# Side-chain recognition between a minibinder and a GCN5 family acetyltransferase

The target is a GCN5 family acetyltransferase from Sphingomonadaceae.

Target sequence: MSNYLWRNMRADDLAGVVSVAAVSFPSHFEGHNCFQERFAVFPQGCFSLTSADALRGYLIAYPWPLGSIPPLNSLLGILSEPGDALYLHDLALHPDVRGQGYTRSIVERVAREMSQLGARRIALVSVNDTVGFWQGMGFGSVTGDDAITQKLESYGDRSSYMIREL

Starting binder sequence: MDKLIVHELIQDPEYDDQGIAFVRDPNGRKFRVNYFIVEDKNGEYLNLGFWMERDGKDVPFRAMIYLPNLVFE

All structures and binding outcomes described here are computed predictions, not measurements.

## 1. Gln18Met + Val59Ile

With Gln18Met + Val59Ile, the binder comes out behind the starting design in the prediction. An amide in its second strand becomes a thioether, and a branched side chain in its fifth grows by one carbon. Neither design is placed reliably on the target, so contacts cannot explain the difference. The start remains the incumbent.

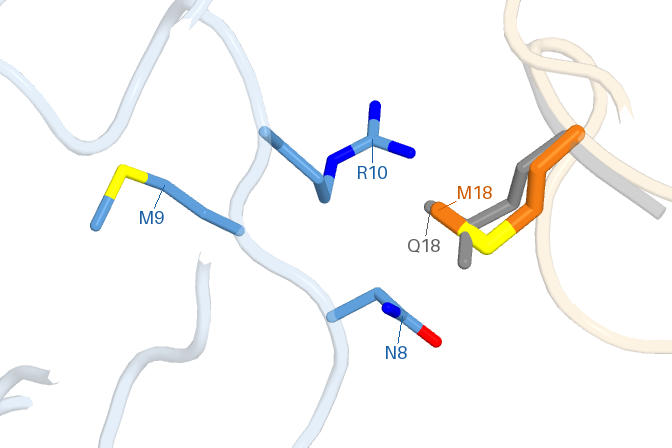
Binder edit Gln18Met, with the old side chain gray, the new one orange, and target Asn8, Met9 and Arg10 blue. Here and below, any dashes link polar atoms that lie close in one sampled model; the text counts only contacts that most of the models share.

## 2. Asp17Thr + Leu48Phe

Asp17Thr + Leu48Phe is inferior to the incumbent by the score and is set aside. The binder loses a negative charge from a loop and gains an aromatic ring in its fourth strand. Its binding mode is still uncertain, and neither edit can be singled out as the cause.

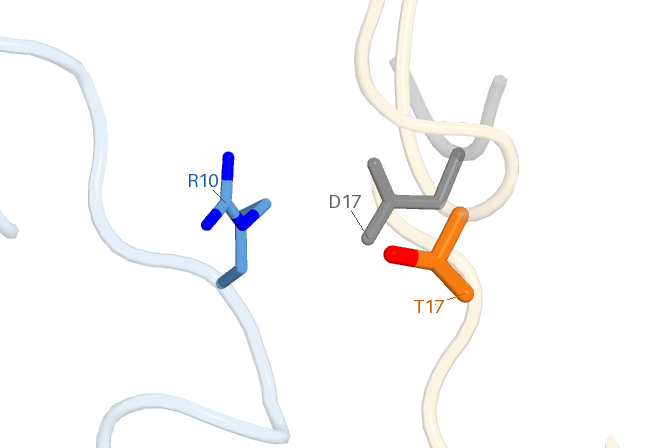
Binder edit Asp17Thr, shown with target Arg10.

## 3. Phe36Trp + Asp58Met

Under Phe36Trp + Asp58Met, the modelled interaction gets weaker. The binder's third strand takes a larger ring, while its fifth exchanges a carboxylate for a flexible, nonpolar chain. There is again no dependable geometry to interpret, and the starting design stays.

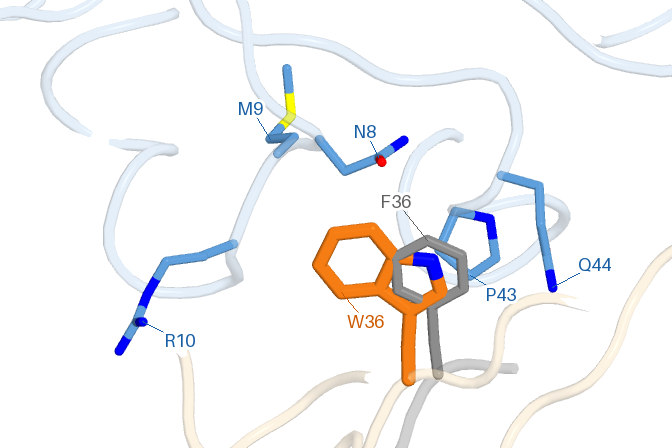
Binder edit Phe36Trp, with target Asn8, Met9, Arg10, Pro43 and Gln44.

## 4. Leu48Ile

Leu48Ile comes out ahead in the prediction and becomes the incumbent. The binder now has a well-defined position, in which its Ile48 grazes target Gln44. So small a contact hardly explains the gain. Isoleucine branches at the beta carbon, which generally suits a strand, so it may help by steadying the binder's fourth strand.

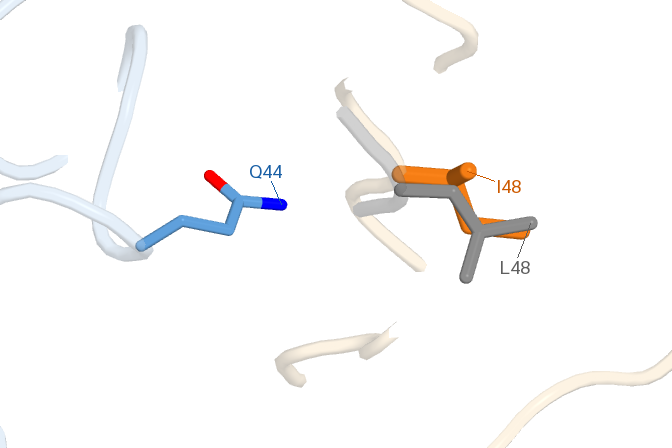
Binder edit Leu48Ile beside target Gln44.

## 5. Phe36Tyr

Phe36Tyr is far inferior by the score and is dropped. In the incumbent, binder Phe36 rests against target Asn8, Pro43 and Gln44; with tyrosine, the binder can no longer be placed reliably. The only addition is a hydroxyl, which suggests that this site accommodates extra length or polarity at the ring's tip poorly.

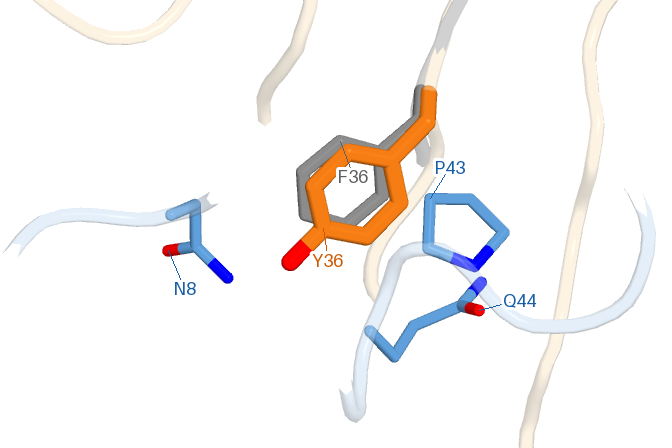
Binder edit Phe36Tyr, overlaid on the earlier design's pose, with target Asn8, Pro43 and Gln44.

## 6. Asp16Glu + Gly49Pro

The prediction puts Asp16Glu + Gly49Pro far behind the incumbent, which stays. Binder Asp16 forms a salt bridge with target Arg10, and binder Gly49 lightly meets target Phe42, Gln44 and Leu117. The variant has no settled binding mode. Proline may disrupt the strand by removing a backbone hydrogen-bond donor, or the longer glutamate may misalign the salt bridge; the two effects cannot be separated.

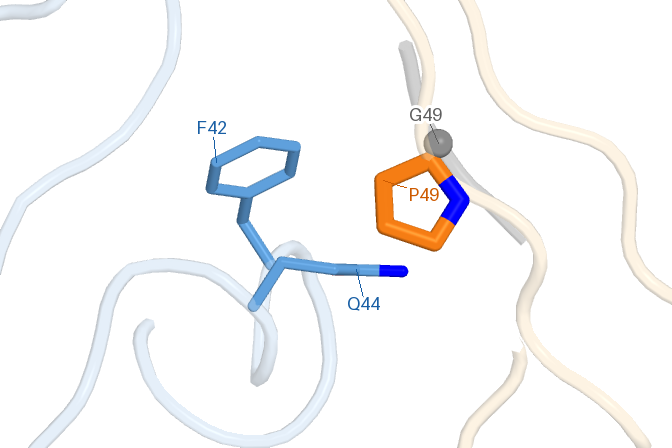
Binder edit Gly49Pro, superimposed on the earlier design's pose, with target Phe42 and Gln44.

## 7. Phe36Glu + Phe50Leu

Phe36Glu + Phe50Leu makes the modelled interaction much weaker and is not kept. A carboxylate replaces the binder ring that covers target Asn8, Pro43 and Gln44, and a smaller aliphatic group replaces the ring against target Leu117. No trustworthy placement remains. Lost aromatic surface and the cost of burying a charge are both plausible causes.

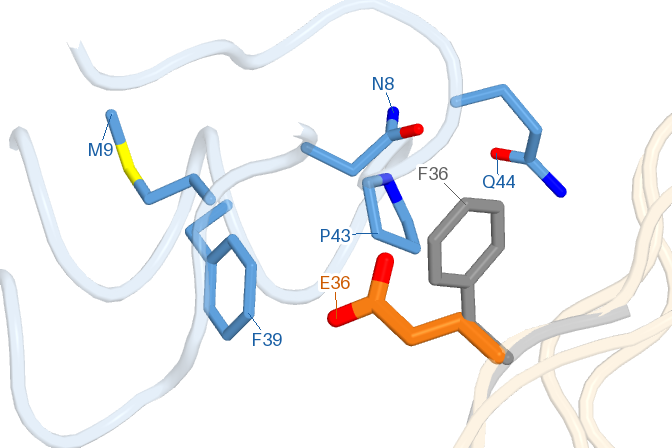
Binder edit Phe36Glu, laid over the earlier design's pose, with target Asn8, Met9, Phe39, Pro43 and Gln44.

## 8. Asp58Thr + Arg62Phe

Asp58Thr + Arg62Phe is far superior by the score, and both edits carry forward. Binder Thr58 keeps the aspartate's packing against target Arg120 but gives up the salt bridge. Binder Arg62 hydrogen-bonds to the backbone of target Val41 and leans on Leu79, whereas its replacement nestles against target Phe42, Pro63 and Leu79.

That nonpolar cluster probably suits a phenyl ring better than a charged guanidinium, which is costly to strip of water. The gain, however, belongs to the pair of edits.

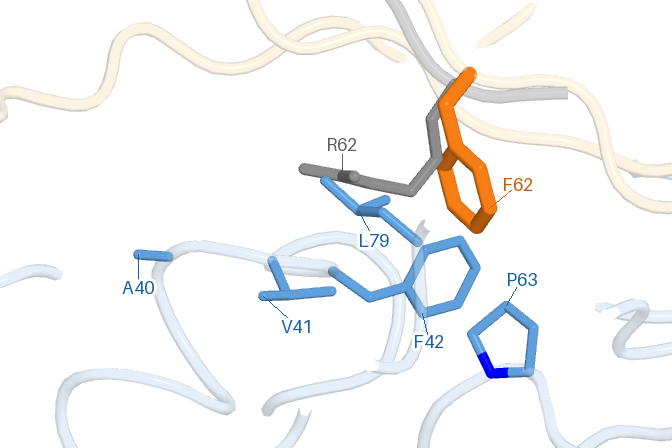
Binder edit Arg62Phe among target Ala40, Val41, Phe42, Pro63 and Leu79.

## 9. Val38Leu

With Val38Leu, the modelled interaction gets stronger, giving a new incumbent. From the binder's third strand, valine reaches only target Ala40, while leucine also meets Phe39 and Pro43. Binder Tyr45 and Asn47 lose hydrogen bonds to the backbone of target Ala40 and Val41, respectively. The broader hydrophobic contact appears to outweigh those losses.

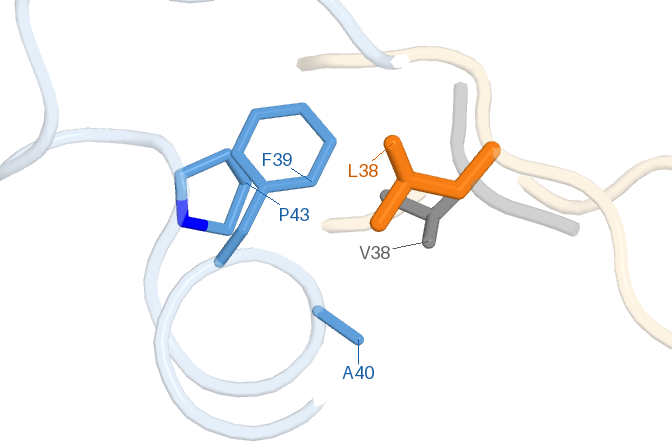
Binder edit Val38Leu, with target Phe39, Ala40 and Pro43.

## 10. Asn34Arg

Asn34Arg comes out about level in the prediction, so the incumbent stands. Binder Asn34, in the third strand, only brushes target Gln44 and Leu117. Arg34 makes a hydrogen bond to target Gln44 through its own backbone. That bond does not use the guanidinium, which may be why the new charge brings no benefit.

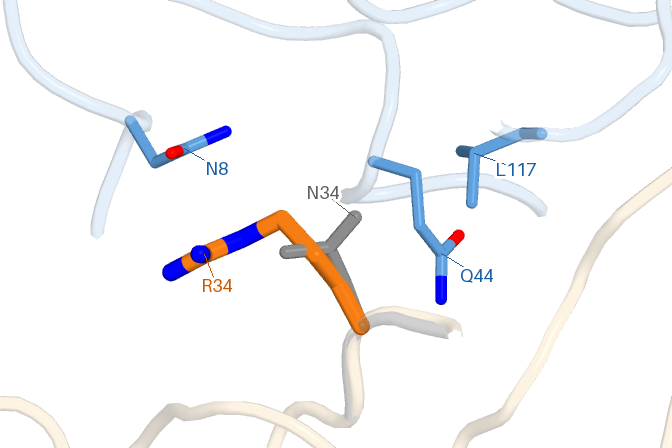
Binder edit Asn34Arg, shown with target Asn8, Gln44 and Leu117.

## 11. Glu53Leu

Glu53Leu leaves the modelled interaction essentially unchanged and is not adopted. Binder Glu53, in the fourth strand, forms a salt bridge with target Arg120, while leucine finds no lasting partner on the target. The ion pair seems to add little, perhaps because water solvates the two charges about as well as they satisfy each other.

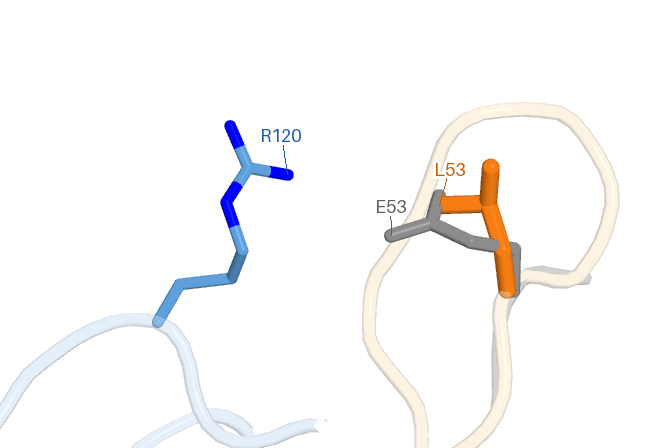
Binder edit Glu53Leu, with target Arg120.

## 12. Trp51Leu + Phe62Tyr

Trp51Leu + Phe62Tyr falls far behind in the prediction and is discarded. Binder Trp51, in the fourth strand, lies against target Phe42, Pro63, Asp84, Ala85, Leu86, Met114, Leu117, Gly118 and Ala119. It also hydrogen-bonds to the backbone of target Gly83 and pairs backbone to backbone with Leu117.

The variant lacks a reliable placement. Leucine has neither the indole's breadth nor its hydrogen-bond donor, and tyrosine would bring a hydroxyl toward nonpolar target Phe42, Pro63 and Leu79. Either change could account for the loss.

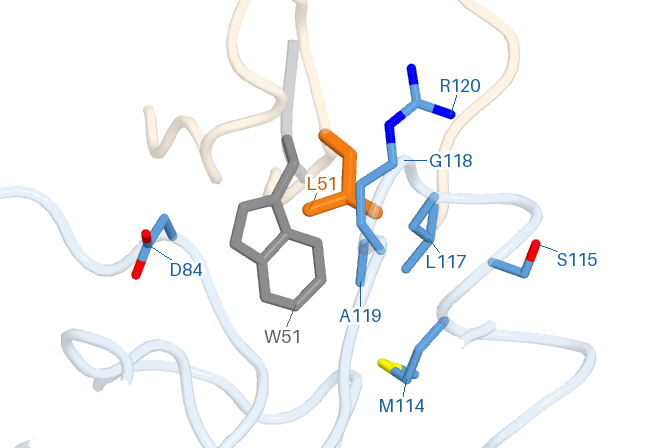
Binder edit Trp51Leu, overlaid on the earlier design's pose, with target Asp84, Met114, Ser115, Leu117, Gly118, Ala119 and Arg120.

## 13. Gln18Arg

By the score, Gln18Arg is inferior, and the incumbent keeps its glutamine. Binder Gln18 skims target Asn8 and Arg10. Arginine gains hydrogen bonds to the backbone of target Asn8 and Met9 but sets a positive charge near target Arg10, which loses its packing with binder Tyr15 and its salt bridge with binder Asp16. Repulsion plausibly unsettles this binder loop, costing more than the new bonds return.

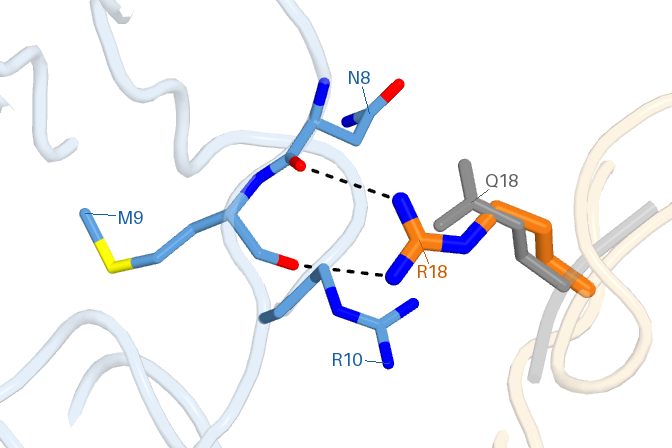
Binder edit Gln18Arg beside target Asn8, Met9 and Arg10.

## 14. Phe36Ile + Thr58Glu

Phe36Ile + Thr58Glu weakens the modelled interaction sharply, and neither edit is retained. Binder Ile36 still meets target Pro43 and Gln44 but no longer reaches Asn8. Binder Thr58 has only glancing contact with target Asp84, Gly118 and Arg120; glutamate presses against Asp84 and Arg120 and forms salt bridges with target Arg120 and Arg121.

Elsewhere, the backbone of binder Asn47 gains a hydrogen bond to target Gln44, and binder Asp16 loses its bridge to target Arg10. The added ion pairs do not rescue the variant, though the loss cannot be assigned to one edit.

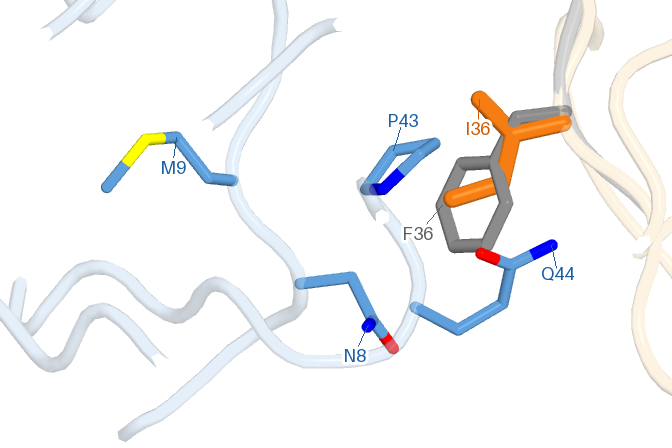
Binder edit Phe36Ile, with target Asn8, Met9, Pro43 and Gln44.

## 15. Ile48Tyr

Ile48Tyr comes out behind in the prediction, so isoleucine stays. Both side chains make only marginal contact with target Gln44, while binder Trp51 loses touch with target Ala85 in the variant. The direct contacts explain little. A preference for beta branching in this strand would fit the results with leucine and phenylalanine as well.

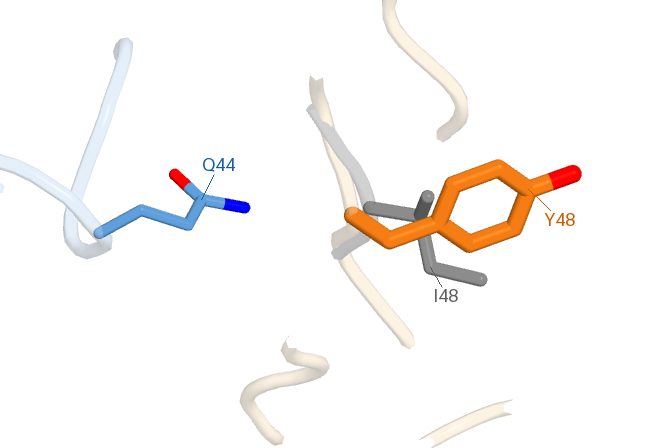
Binder edit Ile48Tyr next to target Gln44.

## 16. Phe36Tyr + Asn47Ser

Phe36Tyr + Asn47Ser is inferior by the score, leaving the incumbent in place. Here binder Tyr36 keeps the ring's contacts with target Asn8, Pro43 and Gln44 and adds a hydrogen bond to Asn8. In the incumbent, binder Asn47 rests on target Pro43 and hydrogen-bonds to Gln44 and the backbone of Ala40. Serine offers only a bond from its backbone to target Gln44, and binder Asn34 gains a similar one.

Losing the amide may matter, but tyrosine is unfavorable alone in variant 5, so either edit may contribute.

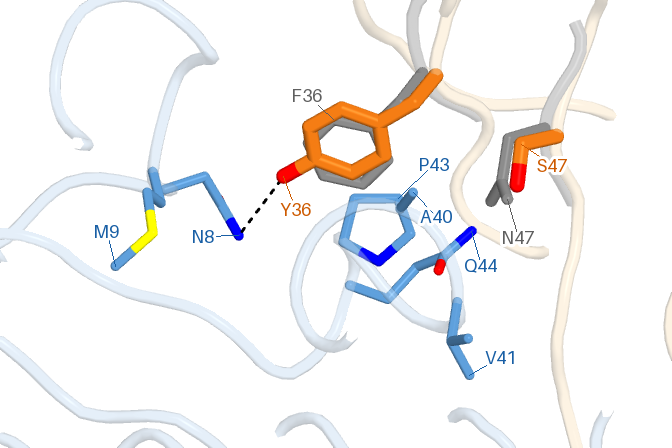
Binder edits Phe36Tyr + Asn47Ser, with target Asn8, Met9, Ala40, Val41, Pro43 and Gln44.

## 17. Phe31Arg + Asn34Pro

Phe31Arg + Asn34Pro comes out ahead in the prediction, and both third-strand edits are kept. Binder Phe31 has no persistent target contact, whereas arginine just reaches target Leu117. Binder Pro34 grazes target Gln44 and Leu117, as asparagine does. Meanwhile, binder Thr58 settles against target Asp84, and binder Trp51 loses contact with target Ala85. These small shifts do not explain the gain; a more polar surface or a stiffer backbone might contribute.

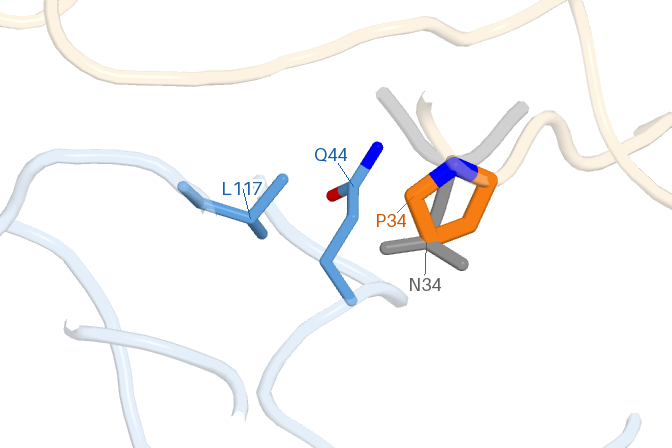
Binder edit Asn34Pro, shown with target Gln44 and Leu117.

## What the target wants from a binder

The best design of the series is variant 17, which carries Phe31Arg + Asn34Pro + Val38Leu + Leu48Ile + Asp58Thr + Arg62Phe. It is far superior to the start by the score, and its interface is predicted with confidence.

Final binder sequence: MDKLIVHELIQDPEYDDQGIAFVRDPNGRKRRVPYFILEDKNGEYLNIGFWMERDGKTVPFFAMIYLPNLVFE

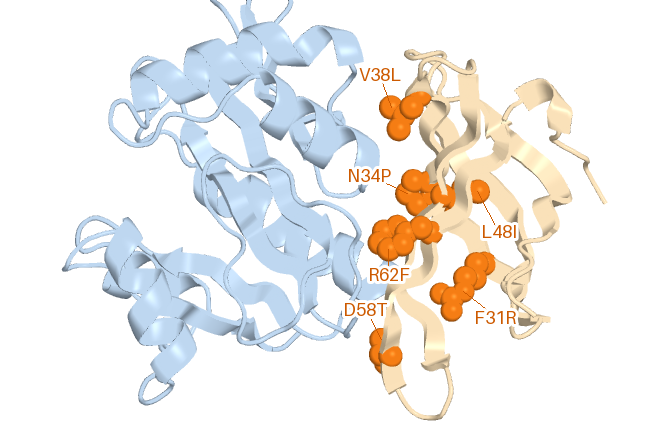
The whole final complex, with the target pale blue, the binder pale orange, and side chains that differ from the start as orange spheres.

The predictions favor a binder that presents aromatic and aliphatic side chains from its strands. Binder Trp51 spans the target surface around Phe42, Pro63, Leu86, Met114 and Leu117, and binder Phe62 covers target Phe42, Pro63 and Leu79. Binder Val33 and Phe50 meet target Leu117, while binder Pro60 lies against target Pro63, Pro82 and Gly83. Around target Pro43, the preferred binder residues are phenylalanine at 36, leucine at 38 and, less certainly, a hydrogen-bonding asparagine at 47. Isoleucine is favored at binder position 48 despite its slight contact.

Charge appears most useful at target Arg10, which pairs with binder Asp16 and Asp17, whereas salt bridges to target Arg120 seem dispensable. The predictions disfavor a positive charge at binder position 18 and every tested variant that replaces binder Phe36. On the evidence of paired edits only, they also argue against proline at binder position 49, leucine in place of the rings at 50 or 51, and a hydroxyl on the ring at 62.